User: Which surface of the target does this antibody Fv cover? The target is a DUF1858 domain-containing protein from Bacillota.

Target sequence: MAKFTPQSLVEDILNNPEAVKVVESLVPGVSKNPMIKMVKKFTLEKLSSLPQANLPKEKLDRLLQELNDKVKD

Starting design: VH: QVQLQQPGAELVKPGASVRLSCKASGYNFTKHFMYWVRQRPGQGLQSIGGIYALIEVTNFNERFKTKATLTVDKSSSIAYLQLNSLTSEDSAVYYCTRLEEGENSLVFGYWGQGTLVTVSA VL: DIQMTQTTSSLSASLGDRVTISCRASQDISNELNWYQQKPDGTVKLLIYYTNRLESGVSSRFSGSGSGTDYSLTIKNLEQEDIATYFCQQTYDEKLTFGGGTKLEIK

Folding the sequences together gives this model.
Amino acid sequence: MAKFTPQSLVEDILNNPEAVKVVESLVPGVSKNPMIKMVKKFTLEKLSSLPQANLPKEKLDRLLQELNDKVKD
Amino acid sequence: QVQLQQPGAELVKPGASVRLSCKASGYNFTKHFMYWVRQRPGQGLQSIGGIYALIEVTNFNERFKTKATLTVDKSSSIAYLQLNSLTSEDSAVYYCTRLEEGENSLVFGYWGQGTLVTVSA
Amino acid sequence: DIQMTQTTSSLSASLGDRVTISCRASQDISNELNWYQQKPDGTVKLLIYYTNRLESGVSSRFSGSGSGTDYSLTIKNLEQEDIATYFCQQTYDEKLTFGGGTKLEIK
């Protein structure tokens, strides 16, 4: 069972330092964007719908794959 | 020129509902959060919540989650705040305001003139 | 939840004075603090964001300072147009909470 899914919350990523490292490697600067605090209760799927997130479906799929590969339980 | 236009006043009876409007112009309405702020007589400003117009996703401050509903009409660039089951506690001025990014910050940069809602006692 | 406190609810001063309005957060908000002016007619505008950054078109008579939990707005050389209520706002979290406001009157 995958630890991270499109239904995972943004805050679940932000509260996991290993996950933040993975996100920053794929989407540099995203964790420091002032808008991130406005969307912390959004799912990753919802977040990818925002143009400012720079997280189209292709990037979202790759991010989830990397998260599940690199972030331990 | 960004403008947020609100009707000046609404008089409503206890127990009724009211839907307040905020007509936006001068920018791409769908690409921004629109926020609503309440000010009761003699009191300060309270953030109610906001809606991101393109995908209609909302944030609410907890105390307003059951009292208020946020919607938009994207084709007309109008944001709506609906208030339900009105009581005298809901008598207030209601502002719409656009959330913006500043340098490393968030701001309410543009404000409507406010709508005075009076719930008759 | 973060609480924003402006302990002085109203303040009276003379034209030409310098005044300071205080705002305290219930926790460290890392300088994510804005100031707004509400004129007597209800018009609201942003004055200062991120503690000390002056919004475009706002008089340099306004300045902000602070860090951690303690912040202030300073108005130099008071003018009649400064009659207003001043609100601080935290933007550290998504609640975007305002202080209770400080009403400024001129004698």
């Amino acid at each position: 069972m995958a630890k991270f899914t499109p239904q995972s919350l943004v805050e679940d990523i932000l509260n996991n330092p290993e996950a933040v490292k993975v996100v920053e490697s794929l989407v540099p600067g995203v964790s420091k964007n002032p808008m991130i605090k406005m969307v912390k209760k959004f799912t990753l799927e919802k977040l990818s719908s925002l143009p400012q997130a720079n997280l189209p479906k292709e990037k979202l799929d790759r991010l989830l794959q990397e998260l599940n590969d690199k972030v331990k339980d | 020129q960004v403008q947020l236009q609100q009707p000046g006043a609404e008089l409503v009876k206890p127990g009724a509902s009211v839907r307040l409007s905020c007509k936006a112009s001068g920018y791409n309405f769908t690409k921004h959060f629109m926020y609503w702020v309440r000010q009761r007589p003699g009191q300060g400003l309270q953030s109610i919540g906001g809606i991101y117009a393109l995908i209609e996703v909302t944030n609410f401050n907890e105390r307003f989650k059951t009292k208020a509903t946020l919607t938009v009409d994207k084709s007309s660039s109008i944001a709506y705040l609906q208030l339900n089951s009105l009581t005298s506690e809901d008598s207030a001025v209601y502002y719409c305001t656009r959330l913006e990014e500043g340098e490393n910050s968030l701001v309410f940069g543009y404000w409507g003139q406010g709508t005075l809602v009076t719930v008759s006692a | 939840d973060i609480q924003m406190t402006q302990t002085t609810s109203s303040l009276s001063a003379s034209l030409g004075d310098r005044v300071t309005i205080s705002c305290r957060a219930s926790q460290d908000i890392s300088n994510e603090l804005n100031w707004y002016q509400q004129k007597p007619d209800g018009t609201v505008k942003l004055l200062i964001y991120y503690t000390n950054r002056l919004e475009s078109g706002v008089s340099s008579r306004f300045s902000g300072s602070g860090s951690g939990t303690d912040y202030s707005l300073t108005i130099k050389n008071l003018e009649q147009e400064d009659i207003a209520t001043y609100f601080c706002q935290q933007t550290y979290d998504e609640k975007l909470t305002f202080g209770g406001g400080t009403k400024l009157e001129i004698k």

Advisor: It covers a hydrophobic patch formed by Met35, Met38, Phe42 and Leu50, bordered by Lys37, Lys40 and Gln52. All structures and binding outcomes here come from computed models of the complex, not from measurement. H: and L: mark the binder's heavy and light chains, target residues have no prefix, and numbering runs sequentially along each chain. Each round is compared with the reference, the best design so far.

User: Do H:Ser105→His and L:Glu94→Met together improve recognition of the target?

Advisor: No, predicted recognition worsens sharply. In the reference, H:Ser105 in CDR-H3 only grazes Pro34, while L:Glu94 in CDR-L3 lies against Met38 and forms a salt bridge with Lys40. The variant has no reliable docked position. Methionine cannot pair with lysine's charge, a plausible cause, though the histidine may also contribute.

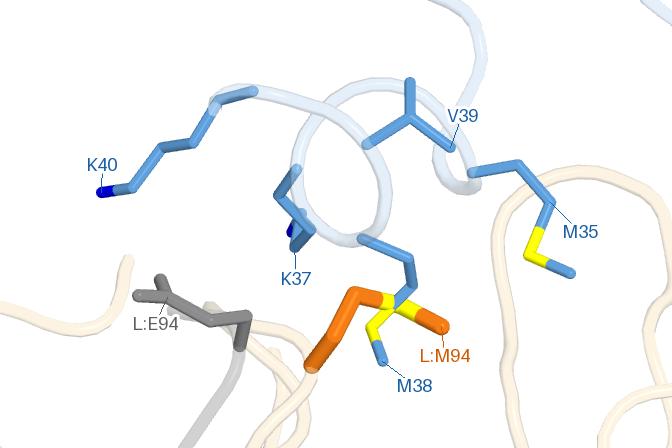
L:Glu94→Met near Met38 and Lys40, overlaid on the reference pose, with the old side chain gray, the new one orange and target residues blue. In every panel, a dashed line is a polar contact in that particular model; the text goes by what most predictions agree on, which may be fewer bonds.

User: Is binding preserved with H:Lys31→Gly, H:Tyr52→Asp, H:Ser105→Thr and L:Leu96→Tyr?

Advisor: No, predicted binding is reduced, and the placement is again uncertain. H:Lys31, H:Ser105 and L:Leu96 make only glancing contacts, but H:Tyr52 in CDR-H2 rests on Leu50 and hydrogen-bonds to Gln52. Trading its ring for a small charged group may suit Leu50 poorly, although no single replacement can be blamed.

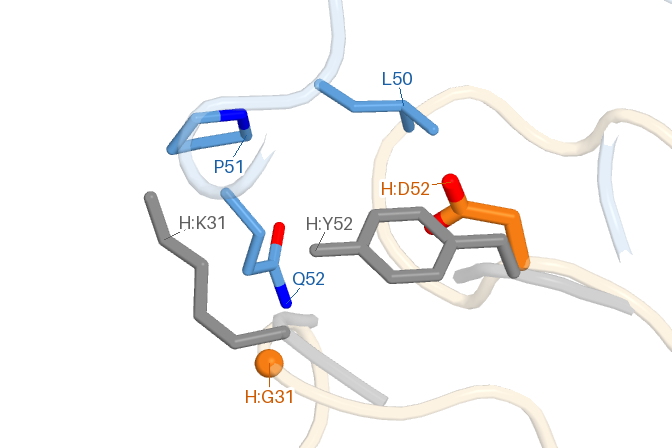
H:Tyr52→Asp and H:Lys31→Gly near Leu50, Pro51 and Gln52, overlaid on the reference pose.

User: Is binding impaired by H:Ser105→Arg alone?

Advisor: Yes, it is predicted to be impaired. Serine just brushes Pro34, yet with arginine the models find no dependable arrangement. A long, positive side chain may be unwelcome near this lysine-rich surface, but the contacts do not establish that.

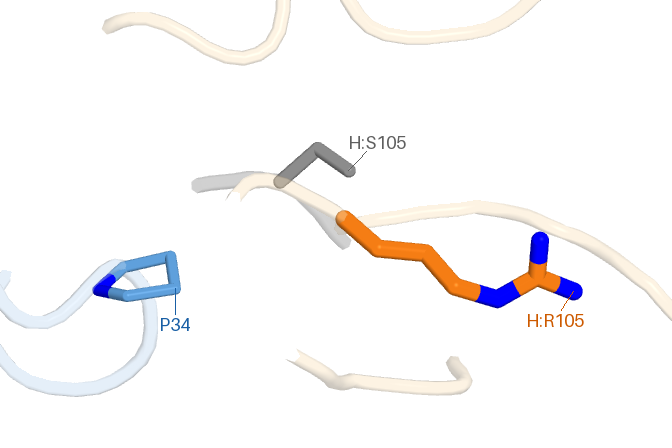
H:Ser105→Arg beside Pro34.

User: Do H:Tyr52→Trp and L:Thr91→Ile confer better recognition?

Advisor: No, predicted recognition is essentially unaffected. Tryptophan keeps Leu50 and reaches Met35 and Phe42, but loses the hydrogen bond to Gln52, so gains and losses may cancel. H:Phe33 also picks up Phe42. L:Ile91 retains the hydrogen bond to Lys37, which uses the binder's backbone. The starting design remains the reference.

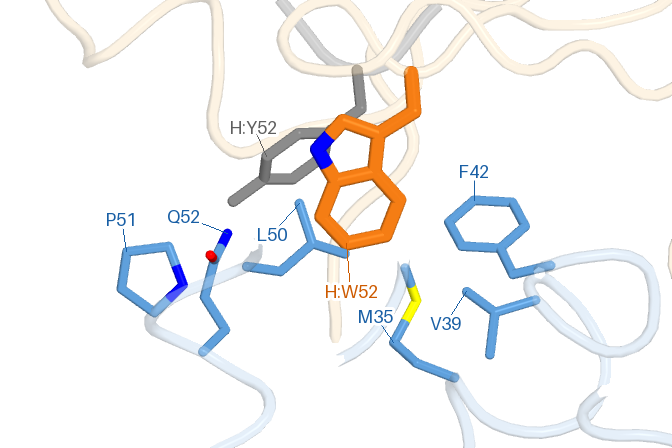
H:Tyr52→Trp among Met35, Phe42, Leu50 and Gln52.

User: Is binding preserved in the H:Asn104→Met variant?

Advisor: Yes, it is essentially preserved in the models. Both side chains merely skim Pro34 from CDR-H3, so the added hydrophobic surface seems to find little to cover. The replacement is not kept.

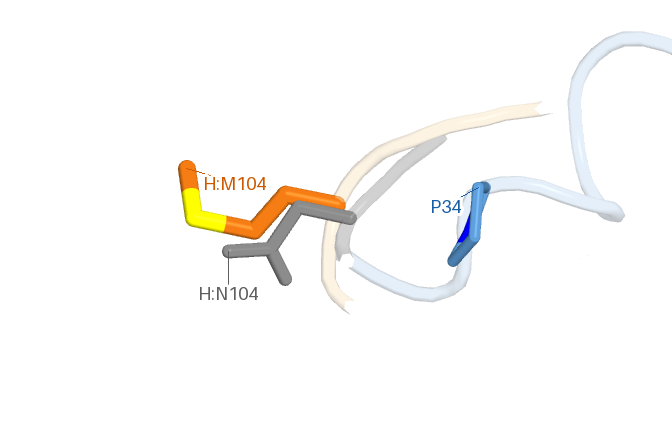
H:Asn104→Met near Pro34.

User: Do H:Tyr52→His and H:Glu101→Gln impair binding?

Advisor: Not at all; predicted binding is enhanced, and this becomes the reference. Histidine gives up the Gln52 hydrogen bond but sits against Phe42 as well as Leu50. In CDR-H3, glutamate touches only Met35, whereas glutamine adds Pro34 and a hydrogen bond to Asn33. H:Phe33 gains Val39 and Phe42, and H:Val57 gains Lys41. A compact ring and a neutral amide may let the hydrophobic patch seat more closely, though their contributions cannot be separated.

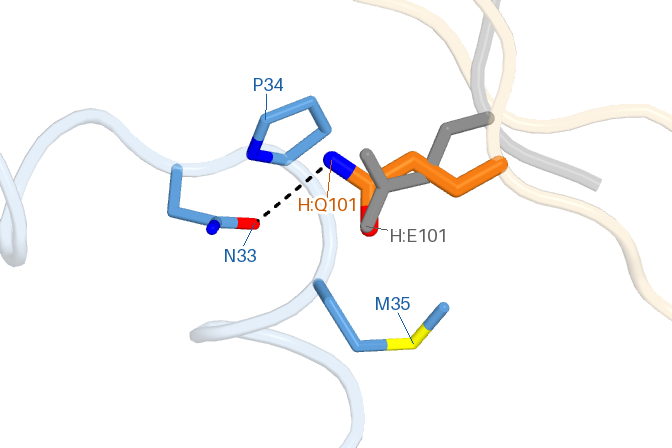
H:Glu101→Gln with Asn33, Pro34 and Met35.

User: Does H:Leu54→Arg improve recognition?

Advisor: No, recognition is expected to worsen. This CDR-H2 leucine lies against Leu50, and arginine exchanges that contact for a hydrogen bond to the Ser49 backbone. H:Phe33 also loses Val39, and H:Val57 loses Lys41. In this setting, the new bond apparently fails to repay the lost packing.

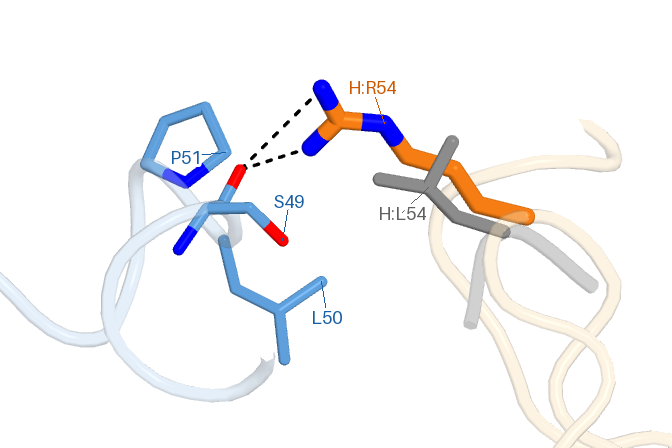
H:Leu54→Arg near Ser49, Leu50 and Pro51.

User: Is binding preserved with H:Asn59→Ser?

Advisor: No, modelled binding is reduced. Asparagine hydrogen-bonds to the Met38 backbone, and serine, probably too short to reach, makes no lasting contact. The H:Phe33 contact with Val39 and the H:Gln101 bond to Asn33 also disappear, suggesting that the asparagine helps position the wider interface.

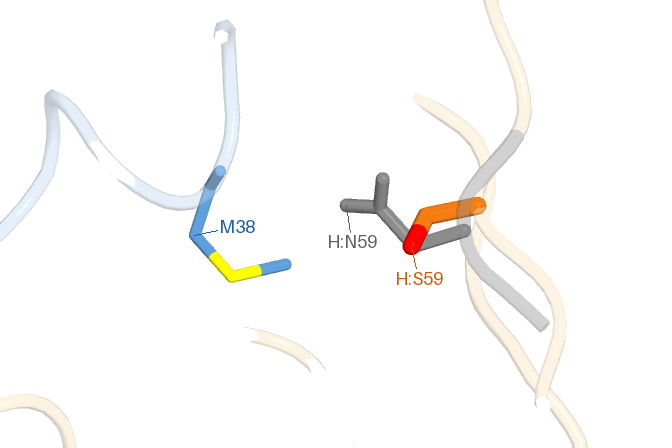
H:Asn59→Ser beside Met38.

User: Is binding impaired by H:Ile55→Val?

Advisor: Not at all; it is predicted to improve, and valine is carried forward. Isoleucine in this CDR-H2 position touches Phe42, Lys46 and Leu50, while valine keeps only Phe42 and Lys46. The smaller side chain may fit more comfortably, but the contacts alone do not explain the gain.

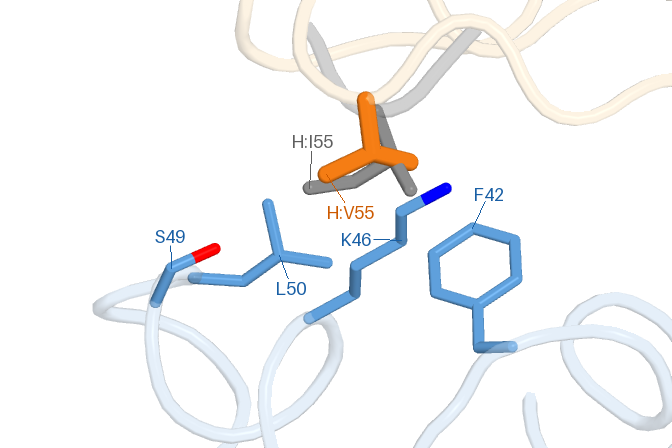
H:Ile55→Val among Phe42, Lys46 and Leu50.

User: Does L:Glu94→Ile confer improved recognition?

Advisor: No, predicted recognition is much worse. Glutamate supplies Met38 packing and the Lys40 salt bridge, and without it the models cannot place the binder with confidence. This replacement stands alone, and together with the methionine variant it suggests that hydrophobic bulk cannot substitute for the charge.

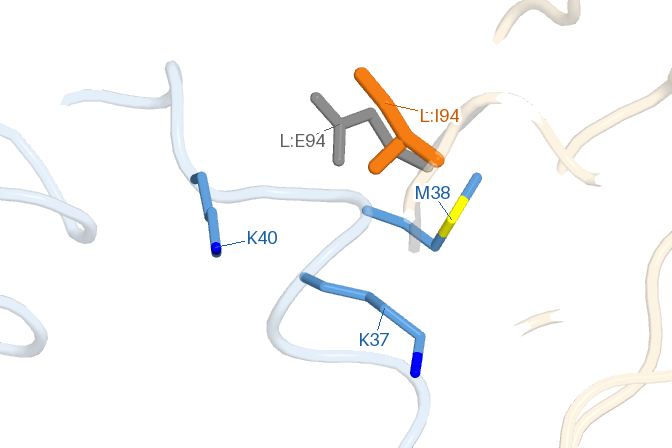
L:Glu94→Ile near Lys37, Met38 and Lys40.

User: Is binding preserved with H:Lys31→Asn and H:Gly102→Ile?

Advisor: It is preserved and improved in the predictions, so both enter the reference. In CDR-H1, the backbone hydrogen bond from H:Lys31 to Gln52 gives way to asparagine packing against that residue. Neither glycine nor isoleucine at H:102 holds a target contact, and H:Gln101 loses Asn33 and Met35. These contacts leave the gain unexplained; removing a positive charge or restricting CDR-H3 flexibility could contribute.

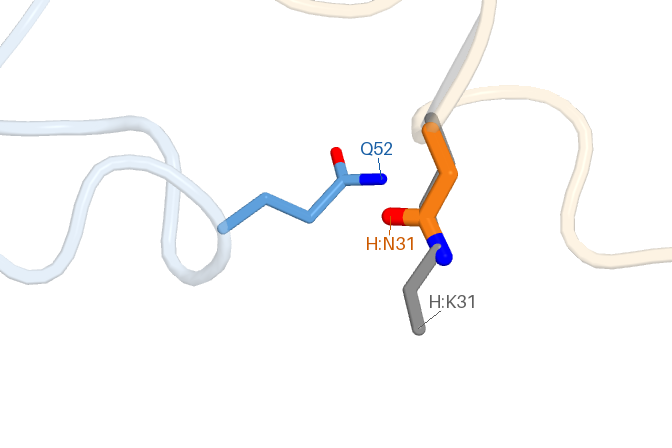
H:Lys31→Asn beside Gln52.

User: Do H:Asn31→Thr and H:Ser105→Ile impair binding?

Advisor: Yes, the models indicate impaired binding. Threonine hardly reaches Gln52, and isoleucine loses serine's faint touch on Pro34. H:Val55 gains Leu50 and H:Gln101 regains Met35, but the design still falls behind. Weaker packing on Gln52 or a poor fit in CDR-H3 could be responsible.

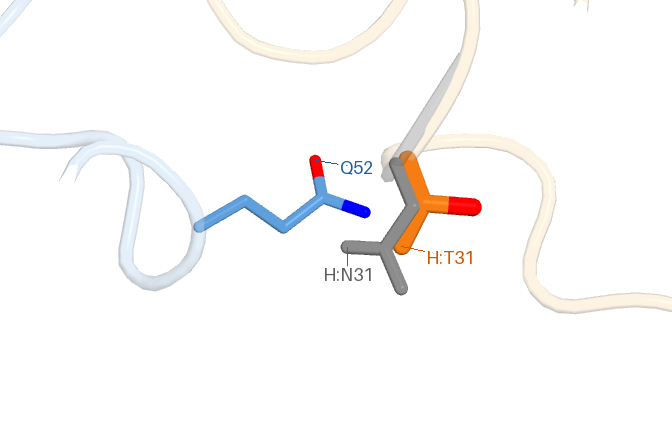
H:Asn31→Thr beside Gln52.

User: Do H:Leu54→Ile and L:Tyr92→Ser improve recognition?

Advisor: No, computed recognition worsens. Isoleucine makes only marginal contact with Leu50, perhaps because it branches closer to the backbone than leucine. H:Val55 picks up Leu50, but H:Asn31 loses Gln52 and H:Val57 loses Lys46. Both residues at L:92 only graze Lys37, so the heavy-chain replacement is the likelier cause, though it is not isolated.

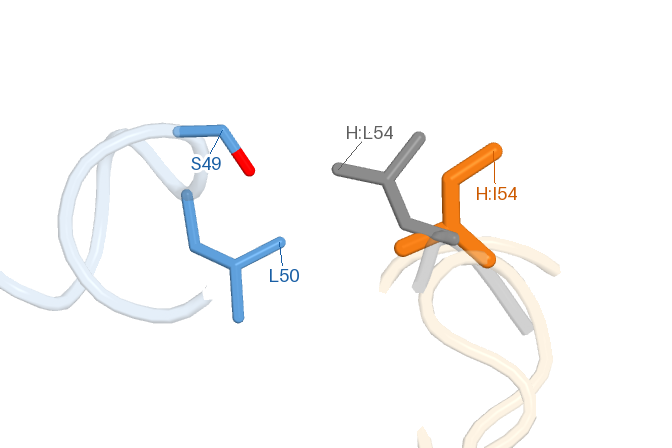
H:Leu54→Ile near Ser49 and Leu50.

User: Is binding preserved with H:Leu54→Thr, H:Asn59→Gly, H:Ser105→Thr and L:Asp93→Glu?

Advisor: No, predicted binding is greatly reduced. H:Thr54 still meets Leu50, and the contacts at H:105 and L:93 remain slight, but glycine loses the bond to the Met38 backbone. H:His52 and H:Val55 both leave Phe42, and H:Asn31 leaves Gln52. In exchange, H:His52 hydrogen-bonds to Gln52 and H:Glu56 meets Phe42 and Lys46. The result fits an anchoring role for H:Asn59, although the other replacements may share the blame.

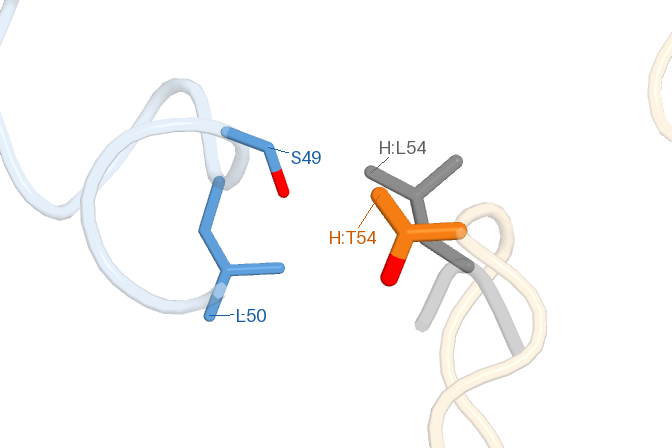
H:Leu54→Thr near Ser49 and Leu50.

User: Is binding impaired by H:Leu54→Arg, H:Val57→Gln, L:Thr51→Ala and L:Asp93→Ser?

Advisor: Not at all; predicted binding is enhanced, and all four are kept. Valine at H:57 simply packs against Lys41, Phe42 and Lys46. Glutamine retains Phe42 while its amide hydrogen-bonds to the Lys41 backbone and to Lys46, which suits this polar rim. H:Arg54 now keeps Leu50 and adds Pro51, unlike in its solo round, so its effect seems to depend on its neighbors. L:51 stays clear of the target, and L:93 still just brushes Lys37. The new hydrogen bonds are a plausible source of the gain, but no variant isolates them.

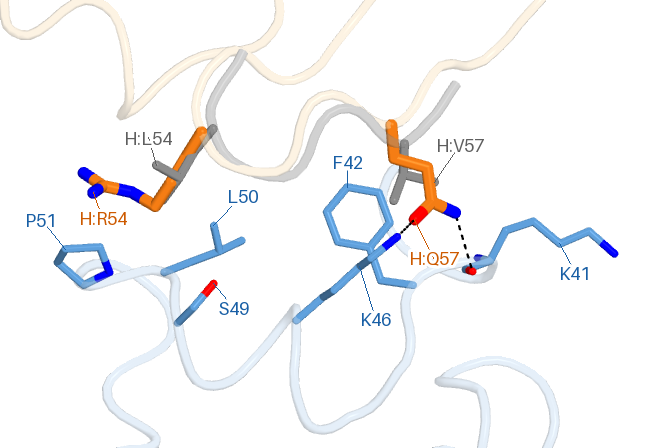
H:Val57→Gln and H:Leu54→Arg with Lys41, Phe42, Lys46, Leu50 and Pro51.

User: Which design is best overall, and what does this target want from a binder?

Advisor: That last variant is best, predicted to be far better than the start and with a confidently modelled interface. It carries H:Lys31→Asn, H:Tyr52→His, H:Leu54→Arg, H:Ile55→Val, H:Val57→Gln, H:Glu101→Gln, H:Gly102→Ile, L:Thr51→Ala and L:Asp93→Ser.

Final design: VH: QVQLQQPGAELVKPGASVRLSCKASGYNFTNHFMYWVRQRPGQGLQSIGGIHARVEQTNFNERFKTKATLTVDKSSSIAYLQLNSLTSEDSAVYYCTRLEQIENSLVFGYWGQGTLVTVSA VL: DIQMTQTTSSLSASLGDRVTISCRASQDISNELNWYQQKPDGTVKLLIYYANRLESGVSSRFSGSGSGTDYSLTIKNLEQEDIATYFCQQTYSEKLTFGGGTKLEIK

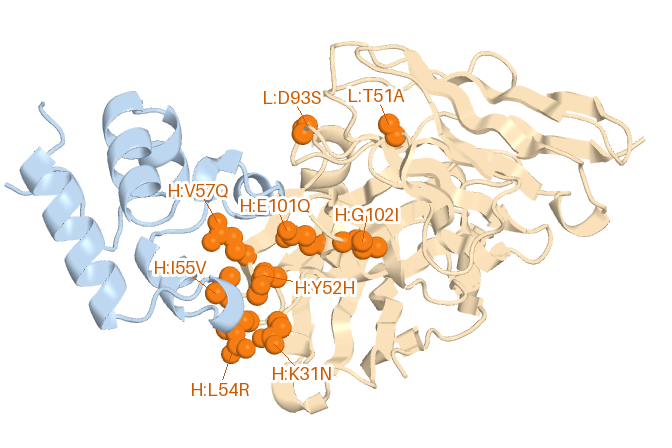
The whole final complex, with the target pale blue, the binder pale orange and side chains that differ from the start as orange spheres.

The predictions favor aromatic and aliphatic cover for the patch around Met35 and Met38, supplied by H:Phe33, H:Tyr35, H:Leu99, H:Leu106 and L:Leu96. Toward Phe42 and Leu50, they favor a ring at H:52, a small hydrophobic side chain at H:55, and a residue at H:54 that stays against Leu50.

Around that core, the favored design uses polar partners. L:Glu94 pairs with Lys40, while L:Glu32 and the L:Thr91 backbone hold Lys37. The amides of H:Asn59 and H:Gln57 reach the target's backbone, and H:Asn31 and H:Gln101 rest against Gln52 and Pro34. Single replacements support L:Glu94, H:Asn59 and H:Val55 most directly; the other preferences rest on combined replacements or contacts alone.

The predictions argue against making L:94 hydrophobic, shortening H:59, putting arginine at H:105, or introducing arginine at H:54 without regard to its neighbors.